A tyrosine on a surface loop, flanked by an aspartate and a proline, marks the binding site of this target, a nuclease associated modular domain-containing protein from metagenomes.

Target sequence: MGKRLTPAQRERLPKSDFACPARALGAGSYPINDPARVASAKAYYRRKDTKKCKGGKLRICRRAKKFGMLKKDYPGSAGWRKWCK

The starting minibinder has 69 residues and two helices: QLPPTPAELYDERPQQEFHRNLNYATRQLQRARRTGNRRALSPRARRAMRRVARYLRALDREEEEEEQA

Folding the sequences together gives this model.
Amino acid sequence: MGKRLTPAQRERLPKSDFACPARALGAGSYPINDPARVASAKAYYRRKDTKKCKGGKLRICRRAKKFGMLKKDYPGSAGWRKWCK
Amino acid sequence: QLPPTPAELYDERPQQEFHRNLNYATRQLQRARRTGNRRALSPRARRAMRRVARYLRALDREEEEEEQA
Repeated sequence: MGKRLTPAQRERLPKSDFACPARALGAGSYPINDPARVASAKAYYRRKDTKKCKGGKLRICRRAKKFGMLKKDYPGSAGWRKWCK
Repeated sequence: QLPPTPAELYDERPQQEFHRNLNYATRQLQRARRTGNRRALSPRARRAMRRVARYLRALDREEEEEEQA
């Protein structure tokens, strides 16, 4: 069984650590609290069949920039720069 | 109790390894940028960077295929 954020862990994350910080059923969607979550958020957010929110892509991209994932020396940063344009 | 989000549901064992490599590689690059010394990158850090690059390249190809569909 893979490790995932527990409900308690999710509740302790600030709203800024979610691309979609709504507090409805998924109190926040697309956690972006670390670089791995940011990459996963992009992978799921870009899919046609996933629920989006206003500003979600922007918040993912801003956090990716904060982690240096768009910089030239980061692996795969060209894809980030293209998606976040 | 709130159900897990889609991103949380993909935390399977292979995804956990990718998460560890990505976080580690990102931390090591941030450290090298702060010091200005890329020679401080260990063999482990270089391996992690290569694995991340391979994975992200595969995702870019999937995106290209979807755009053509």

Each complex here is a computed model, and each binding outcome is a prediction drawn from it, with nothing measured. Mutations are made on the working design, the best binder so far. Residues belong to the binder unless assigned to the target.

## Design 1: Glu8 to Ser, Asn23 to Glu

Glu8 has no lasting contact, while Asn23, in the first helix, lies against target Asp34 and hydrogen-bonds to the backbone of target Ala36. Predicted affinity decreases, and both mutations are dropped. No reliable pose emerges, possibly because the aspartate repels Glu23.

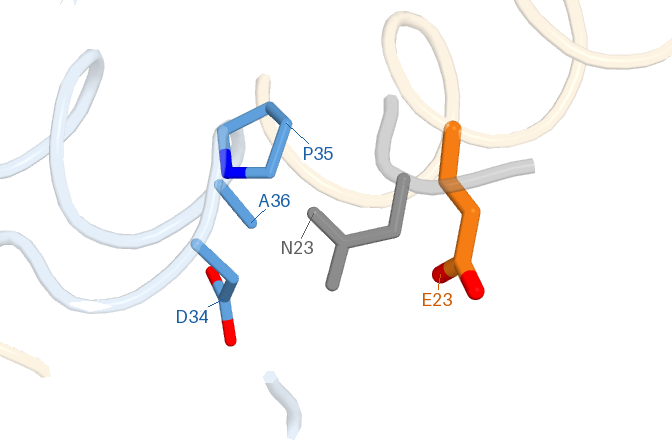
Asn23 to Glu, with the old side chain gray, the new one orange, and target Asp34, Pro35 and Ala36 blue. Each close-up shows one of several predicted models, with close polar atoms joined by dashes; some don't hold up in repeat predictions, and the text doesn't count them.

## Design 2: Leu56 to Gln

Leu56, in the second helix, rests on target Gly76. The mutation is predicted to improve binding and enters the working design. Gln56 keeps that contact, while Phe18 gains packing against target Ala39 and Arg38 against target Asp73. An amide may suit the exposed backbone around glycine better than a hydrocarbon does.

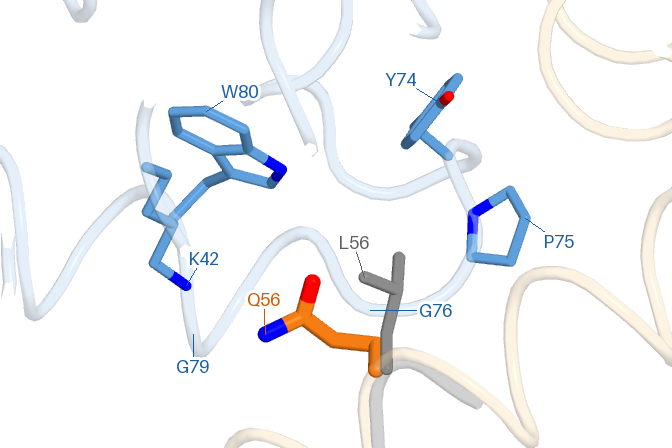
Leu56 to Gln beside target Pro75, Gly76 and Trp80.

## Design 3: Arg33 to Asn, Met49 to Ala, Leu59 to Ile

Arg33 bonds to the target's Gly68 backbone, touches its Lys71 and forms a salt bridge with its Asp73. Met49 and Leu59 meet target Pro75 and Ala43, respectively. Predicted affinity decreases sharply, and the set is discarded. The pose is uncertain, but asparagine probably lacks the reach and charge to replace arginine, and alanine may leave the proline uncovered.

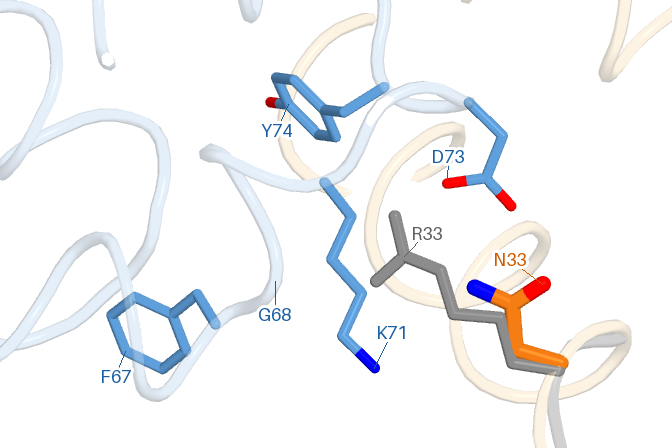
Arg33 to Asn, overlaid on the earlier pose, near target Gly68, Lys71 and Asp73.

## Design 4: Leu22 to Tyr, Asn23 to Leu

Leu22 sits against target Pro35 and Ala36, beside Asn23 and its backbone hydrogen bond. The pair is predicted to impair binding severely and is dropped. With no dependable pose, crowding by tyrosine and loss of the hydrogen bond are both plausible causes.

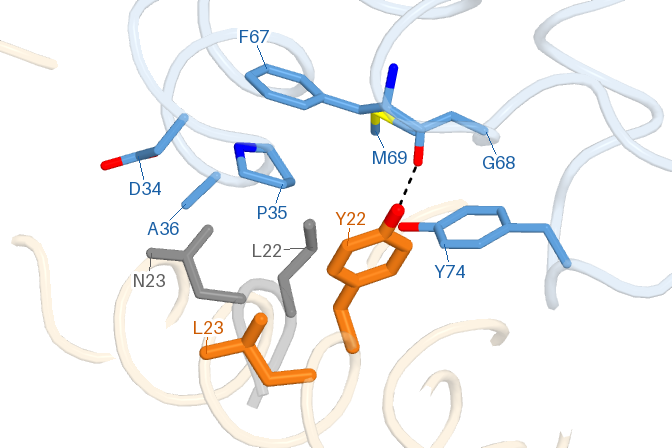
Leu22 to Tyr and Asn23 to Leu near target Asp34, Pro35 and Ala36.

## Design 5: Ala53 to Thr

Ala53 nestles against target Pro75. Predicted affinity decreases, so alanine stays. Thr53 only grazes the proline, suggesting that a branched side chain fits poorly here. A salt bridge to target Arg46 also passes from Glu62 to Glu63.

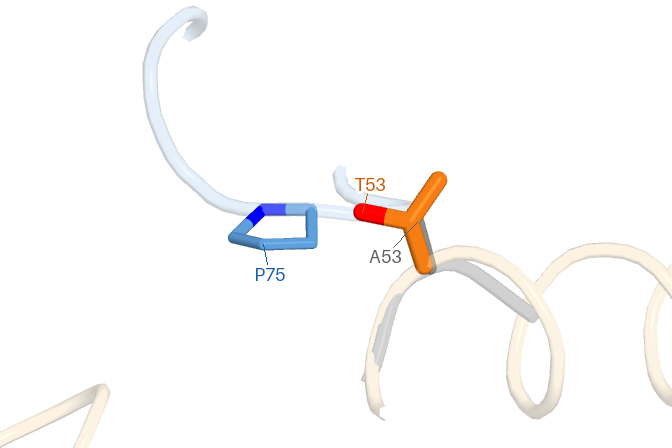
Ala53 to Thr beside target Pro75.

## Design 6: Leu2 to Ile, Leu22 to Pro, Arg33 to Ala

Leu2 touches target Thr50, Leu22 covers target Pro35 and Ala36, and Arg33 pairs with target Asp73. A large decrease in predicted affinity rules out the set. The binder cannot be placed reliably. Proline may distort the first helix, and alanine cannot supply arginine's polar bonds.

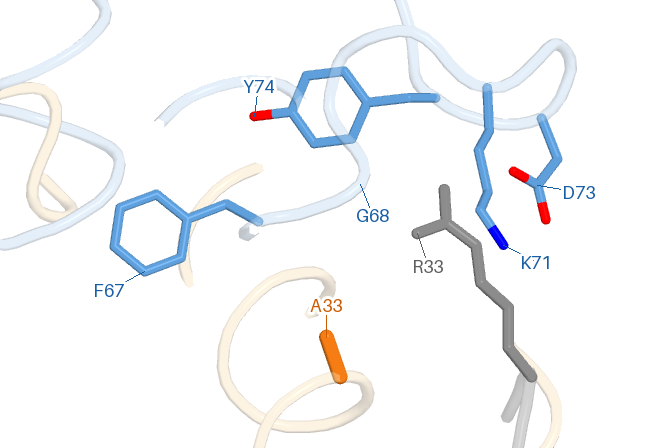
Arg33 to Ala, overlaid on the earlier pose, near target Gly68 and Asp73.

## Design 7: Leu2 to Glu

Leu2 contacts target Thr50 from the binder's opening loop. Predicted affinity is essentially unchanged, and leucine remains. Glu2 finds no stable partner, so the original contact probably contributes little.

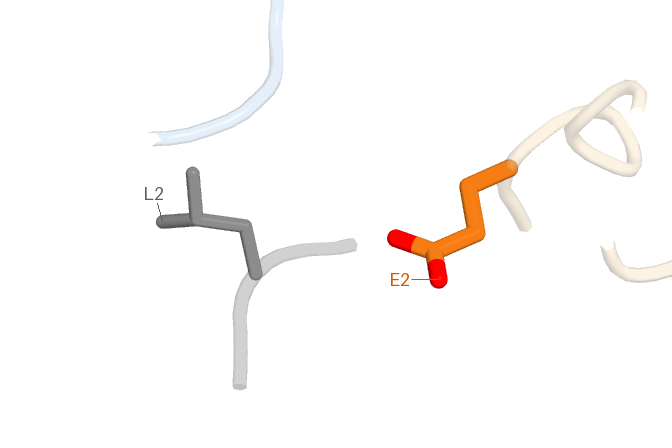
Leu2 to Glu, with the old binder overlaid on the new pose.

## Design 8: Tyr10 to Gln, Asn23 to Leu, Arg38 to Leu

Tyr10 leans on target Tyr44, Asn23 bonds to target Ala36, and Arg38 lies against target Asp73. Together the mutations are predicted to impair binding greatly, and none is kept. Losing the aromatic contact or the hydrogen bond could matter, but there is no trustworthy pose to inspect.

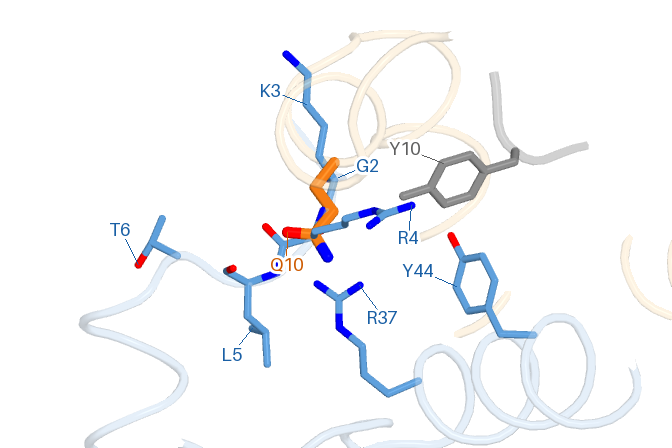
Tyr10 to Gln, overlaid on the earlier pose, near target Arg37 and Tyr44.

## Design 9: Leu29 to Glu, Leu59 to Phe, Asp60 to Ser

Leu29 covers target Asp73 and Tyr74, Leu59 meets target Ala43, and Asp60 skims target Lys42 and Gly79. Predicted affinity decreases steeply, and the working design stands. The pose is unresolved. One possible cause is that Glu29 trades hydrophobic packing for a negative charge beside an aspartate.

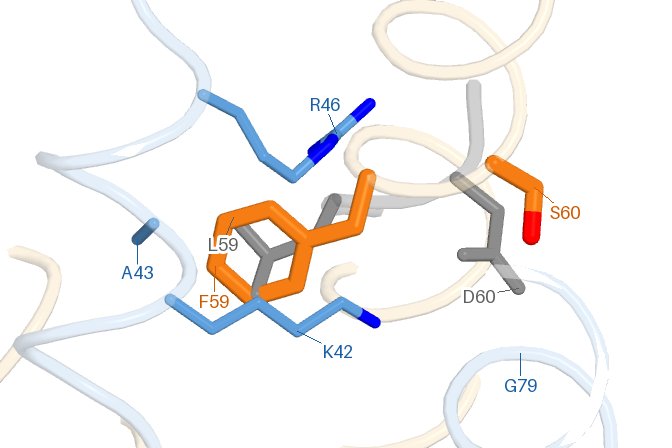
Leu59 to Phe and Asp60 to Ser near target Lys42, Ala43 and Arg46.

## Design 10: Pro3 to Phe, Arg38 to Ile

Pro3 has no persistent contact, and Arg38 adjoins target Asp73. Predicted affinity holds about level, and neither mutation is adopted. Phe3 remains unengaged and Ile38 only brushes the aspartate. Phe18 leaves target Ala39 and His19 loses a hydrogen bond to target Ser40, apparently at little cost.

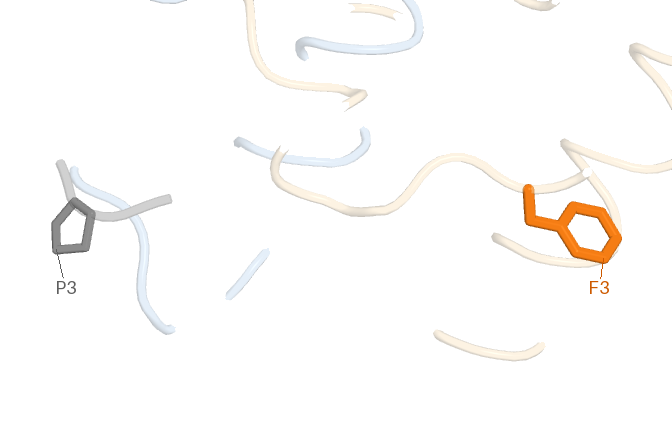
Pro3 to Phe, with the old binder overlaid on the new pose.

## Design 11: Arg38 to Leu, Leu59 to Gln

Arg38 touches target Asp73, and Leu59 target Ala43. Predicted affinity increases, and both mutations carry forward. Leu38 still contacts the aspartate and Gln59 hydrogen-bonds to target Arg46, though Phe18 loses target Ala39. The new bond may help, but the two effects cannot be separated.

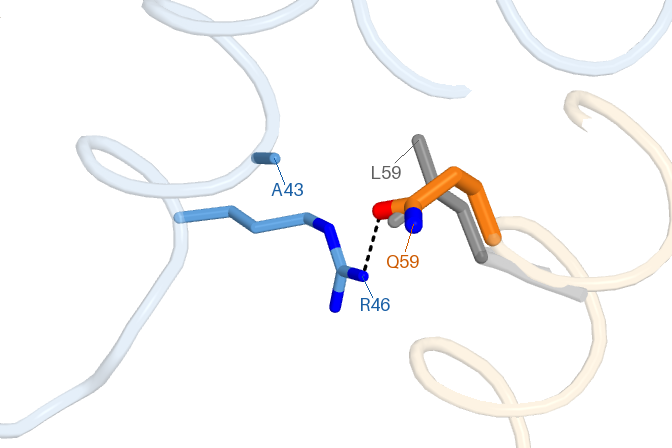
Leu59 to Gln beside target Ala43 and Arg46.

## Design 12: Asn23 to Leu

Asn23 still touches target Asp34 and bonds to the target's Ala36 backbone. The mutation is predicted to impair binding strongly and is set aside. Leu23 spreads over target Asp34, Pro35 and Ala36, and the binder shifts. Thr5 and Phe18 gain contacts, but Gln59 and Glu62 lose their bonds to target Arg46. The polar losses likely outweigh the added packing.

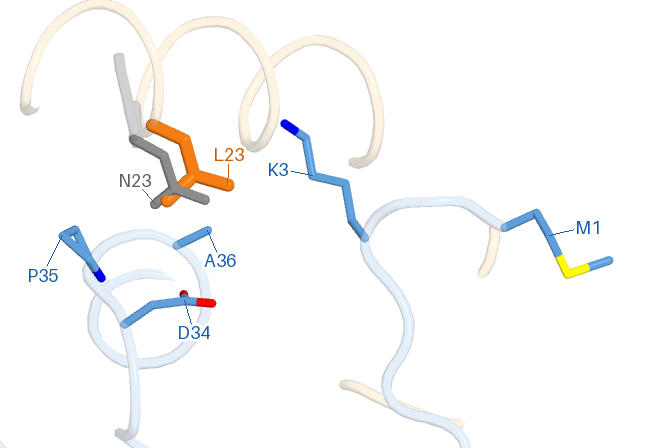
Asn23 to Leu near target Lys3, Asp34, Pro35 and Ala36.

## Design 13: Asn23 to Leu, Arg57 to Asn, Glu63 to Ala

Asn23 holds its bond to target Ala36, Arg57 has no regular partner, and Glu63 forms a salt bridge with target Lys42. Predicted affinity increases, making this the working design.

The binder again shifts, with Leu23 over target Asp34, Pro35 and Ala36. This time Ala63 meets target Arg46, Gln56 exchanges target Gly76 for a hydrogen bond to target Trp80, and Ala53 settles on target Pro75. Asn57 just reaches target Gly76. Since Leu23 alone is unfavorable, one or both companion mutations probably let the second helix accommodate the shift.

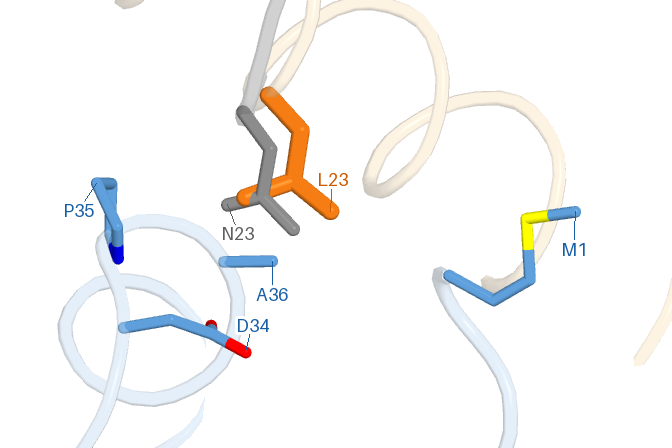
Asn23 to Leu beside target Asp34, Pro35 and Ala36.

## Design 14: Asp60 to Asn, Ala69 to Pro

Asp60 now forms salt bridges with target Lys42 and Arg46, while Ala69 lightly touches target Lys48. Predicted affinity decreases markedly, and both mutations are discarded. No convincing pose results. Removing the charge that pairs with two basic residues seems the likelier cause, though proline may contribute.

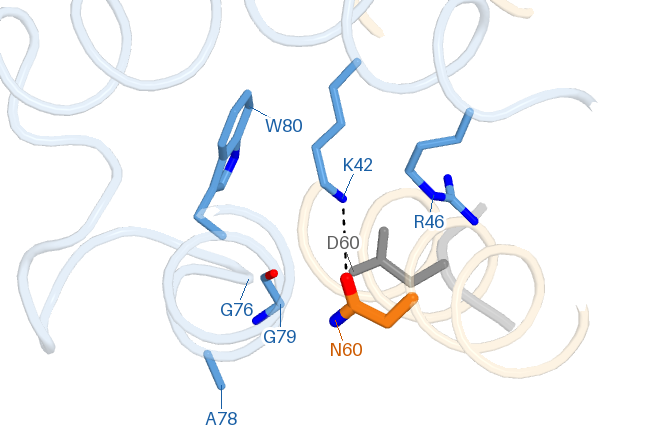
Asp60 to Asn near target Lys42 and Arg46.

## Design 15: Leu22 to Ala, Ala25 to Val

Leu22 contacts target Pro35 and Ala36, whereas Ala25 makes no sustained contact. The pair is predicted to improve binding and joins the working design. Ala22 retains target Ala36, and Val25 reaches target Pro75. Tyr10 gains a hydrogen bond to target Arg37, while Thr26 loses packing against target Tyr74. Moving bulk one turn along the helix may match the surface better.

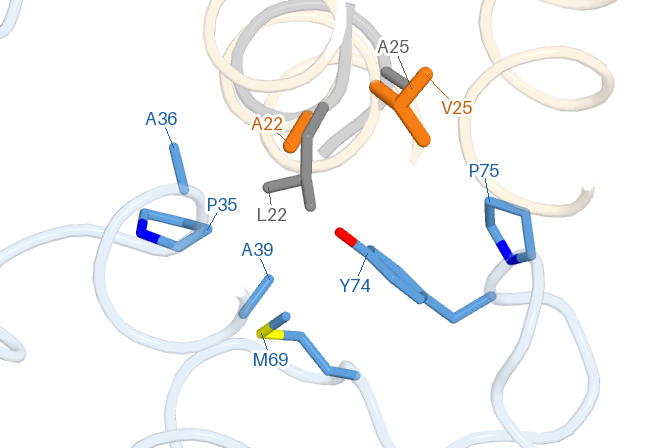
Leu22 to Ala and Ala25 to Val near target Pro35, Ala36 and Pro75.

## Design 16: Glu12 to Pro, Glu17 to Ala

Neither glutamate consistently touches the target. Predicted affinity stays much the same, and the working design is retained. The replacements are equally unengaged. Tyr10 loses target Lys3, Arg4 and Arg37, which suggests that those contacts are dispensable.

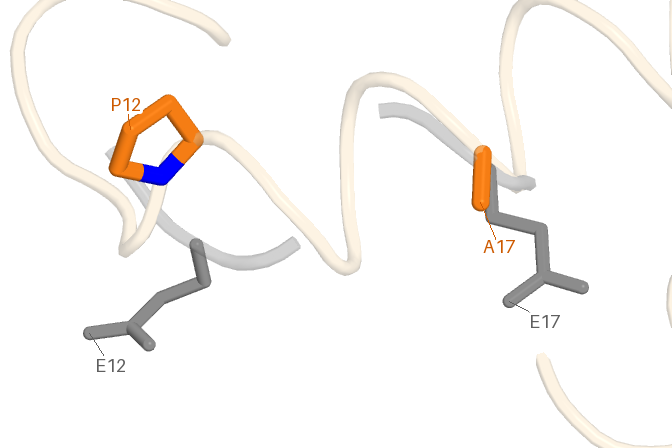
Glu12 to Pro and Glu17 to Ala, with no target residue close enough to draw.

## Design 17: Ala7 to Gly, Ala22 to Arg, Leu29 to Ala

Ala7 grazes target Tyr44, Ala22 faces target Ala36, and Leu29 covers target Asp73 and Tyr74. The combination is predicted to impair binding severely and is dropped. Its placement is uncertain, but arginine may crowd a close contact while Ala29 leaves a gap.

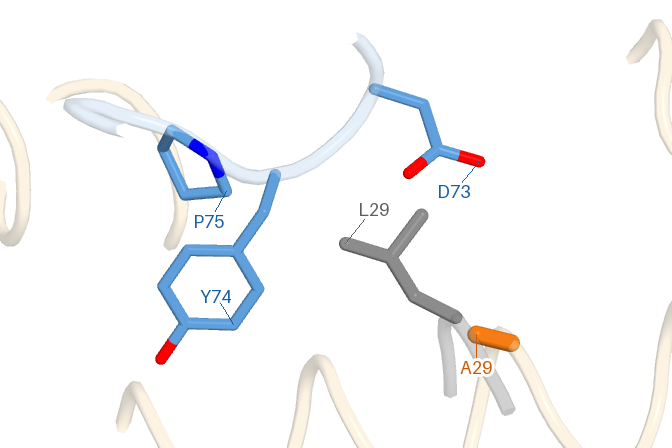
Leu29 to Ala, overlaid on the earlier pose, near target Asp73, Tyr74 and Pro75.

## What the predictions favor

Design 15 is the best overall, with predicted binding far better than at the start. It carries Ala22, Leu23, Val25, Leu38, Gln56, Asn57, Gln59 and Ala63.

Final sequence: QLPPTPAELYDERPQQEFHRNALYVTRQLQRARRTGNLRALSPRARRAMRRVARYQNAQDREAEEEEQA

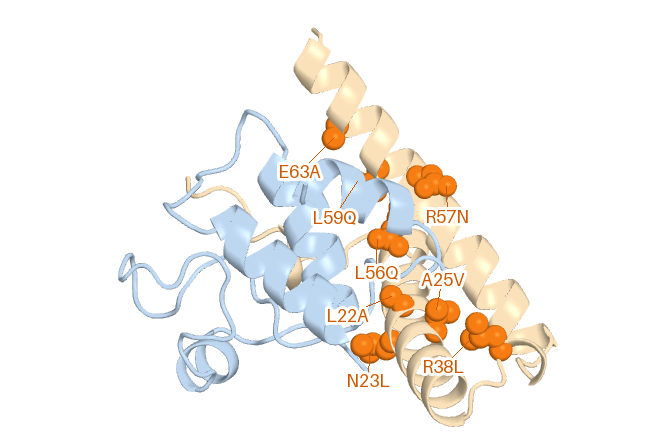
The final complex, with the target pale blue, the binder pale orange, and side chains that differ from the start as orange spheres.

The predictions favor nonpolar cover for the target's Asp73, Tyr74 and Pro75 loop, supplied by Val25, Leu29, Met49, Val52 and a small Ala53. Polar bonds surround it: Thr26 to target Tyr74, Arg33 to target Gly68 and Asp73, and Gln56 to target Trp80 and the Pro75 backbone.

At target Asp34 through Ala36, the models favor a small residue at binder position 22, paired with Val25. Position 23 favors a hydrogen-bonding asparagine, with leucine preferred only in the company of Asn57 and Ala63. Target Lys42, Arg46 and Lys82 are matched by the acids Asp60, Glu64 and Glu67.

Threonine at binder position 53 and leucine introduced alone at 23 are predicted liabilities. Less certainly, because the mutations come in groups, the predictions argue against shortening Arg33 or Leu29, neutralizing Asp60, placing acids at 23 or 29, and putting proline or a very large side chain at 22.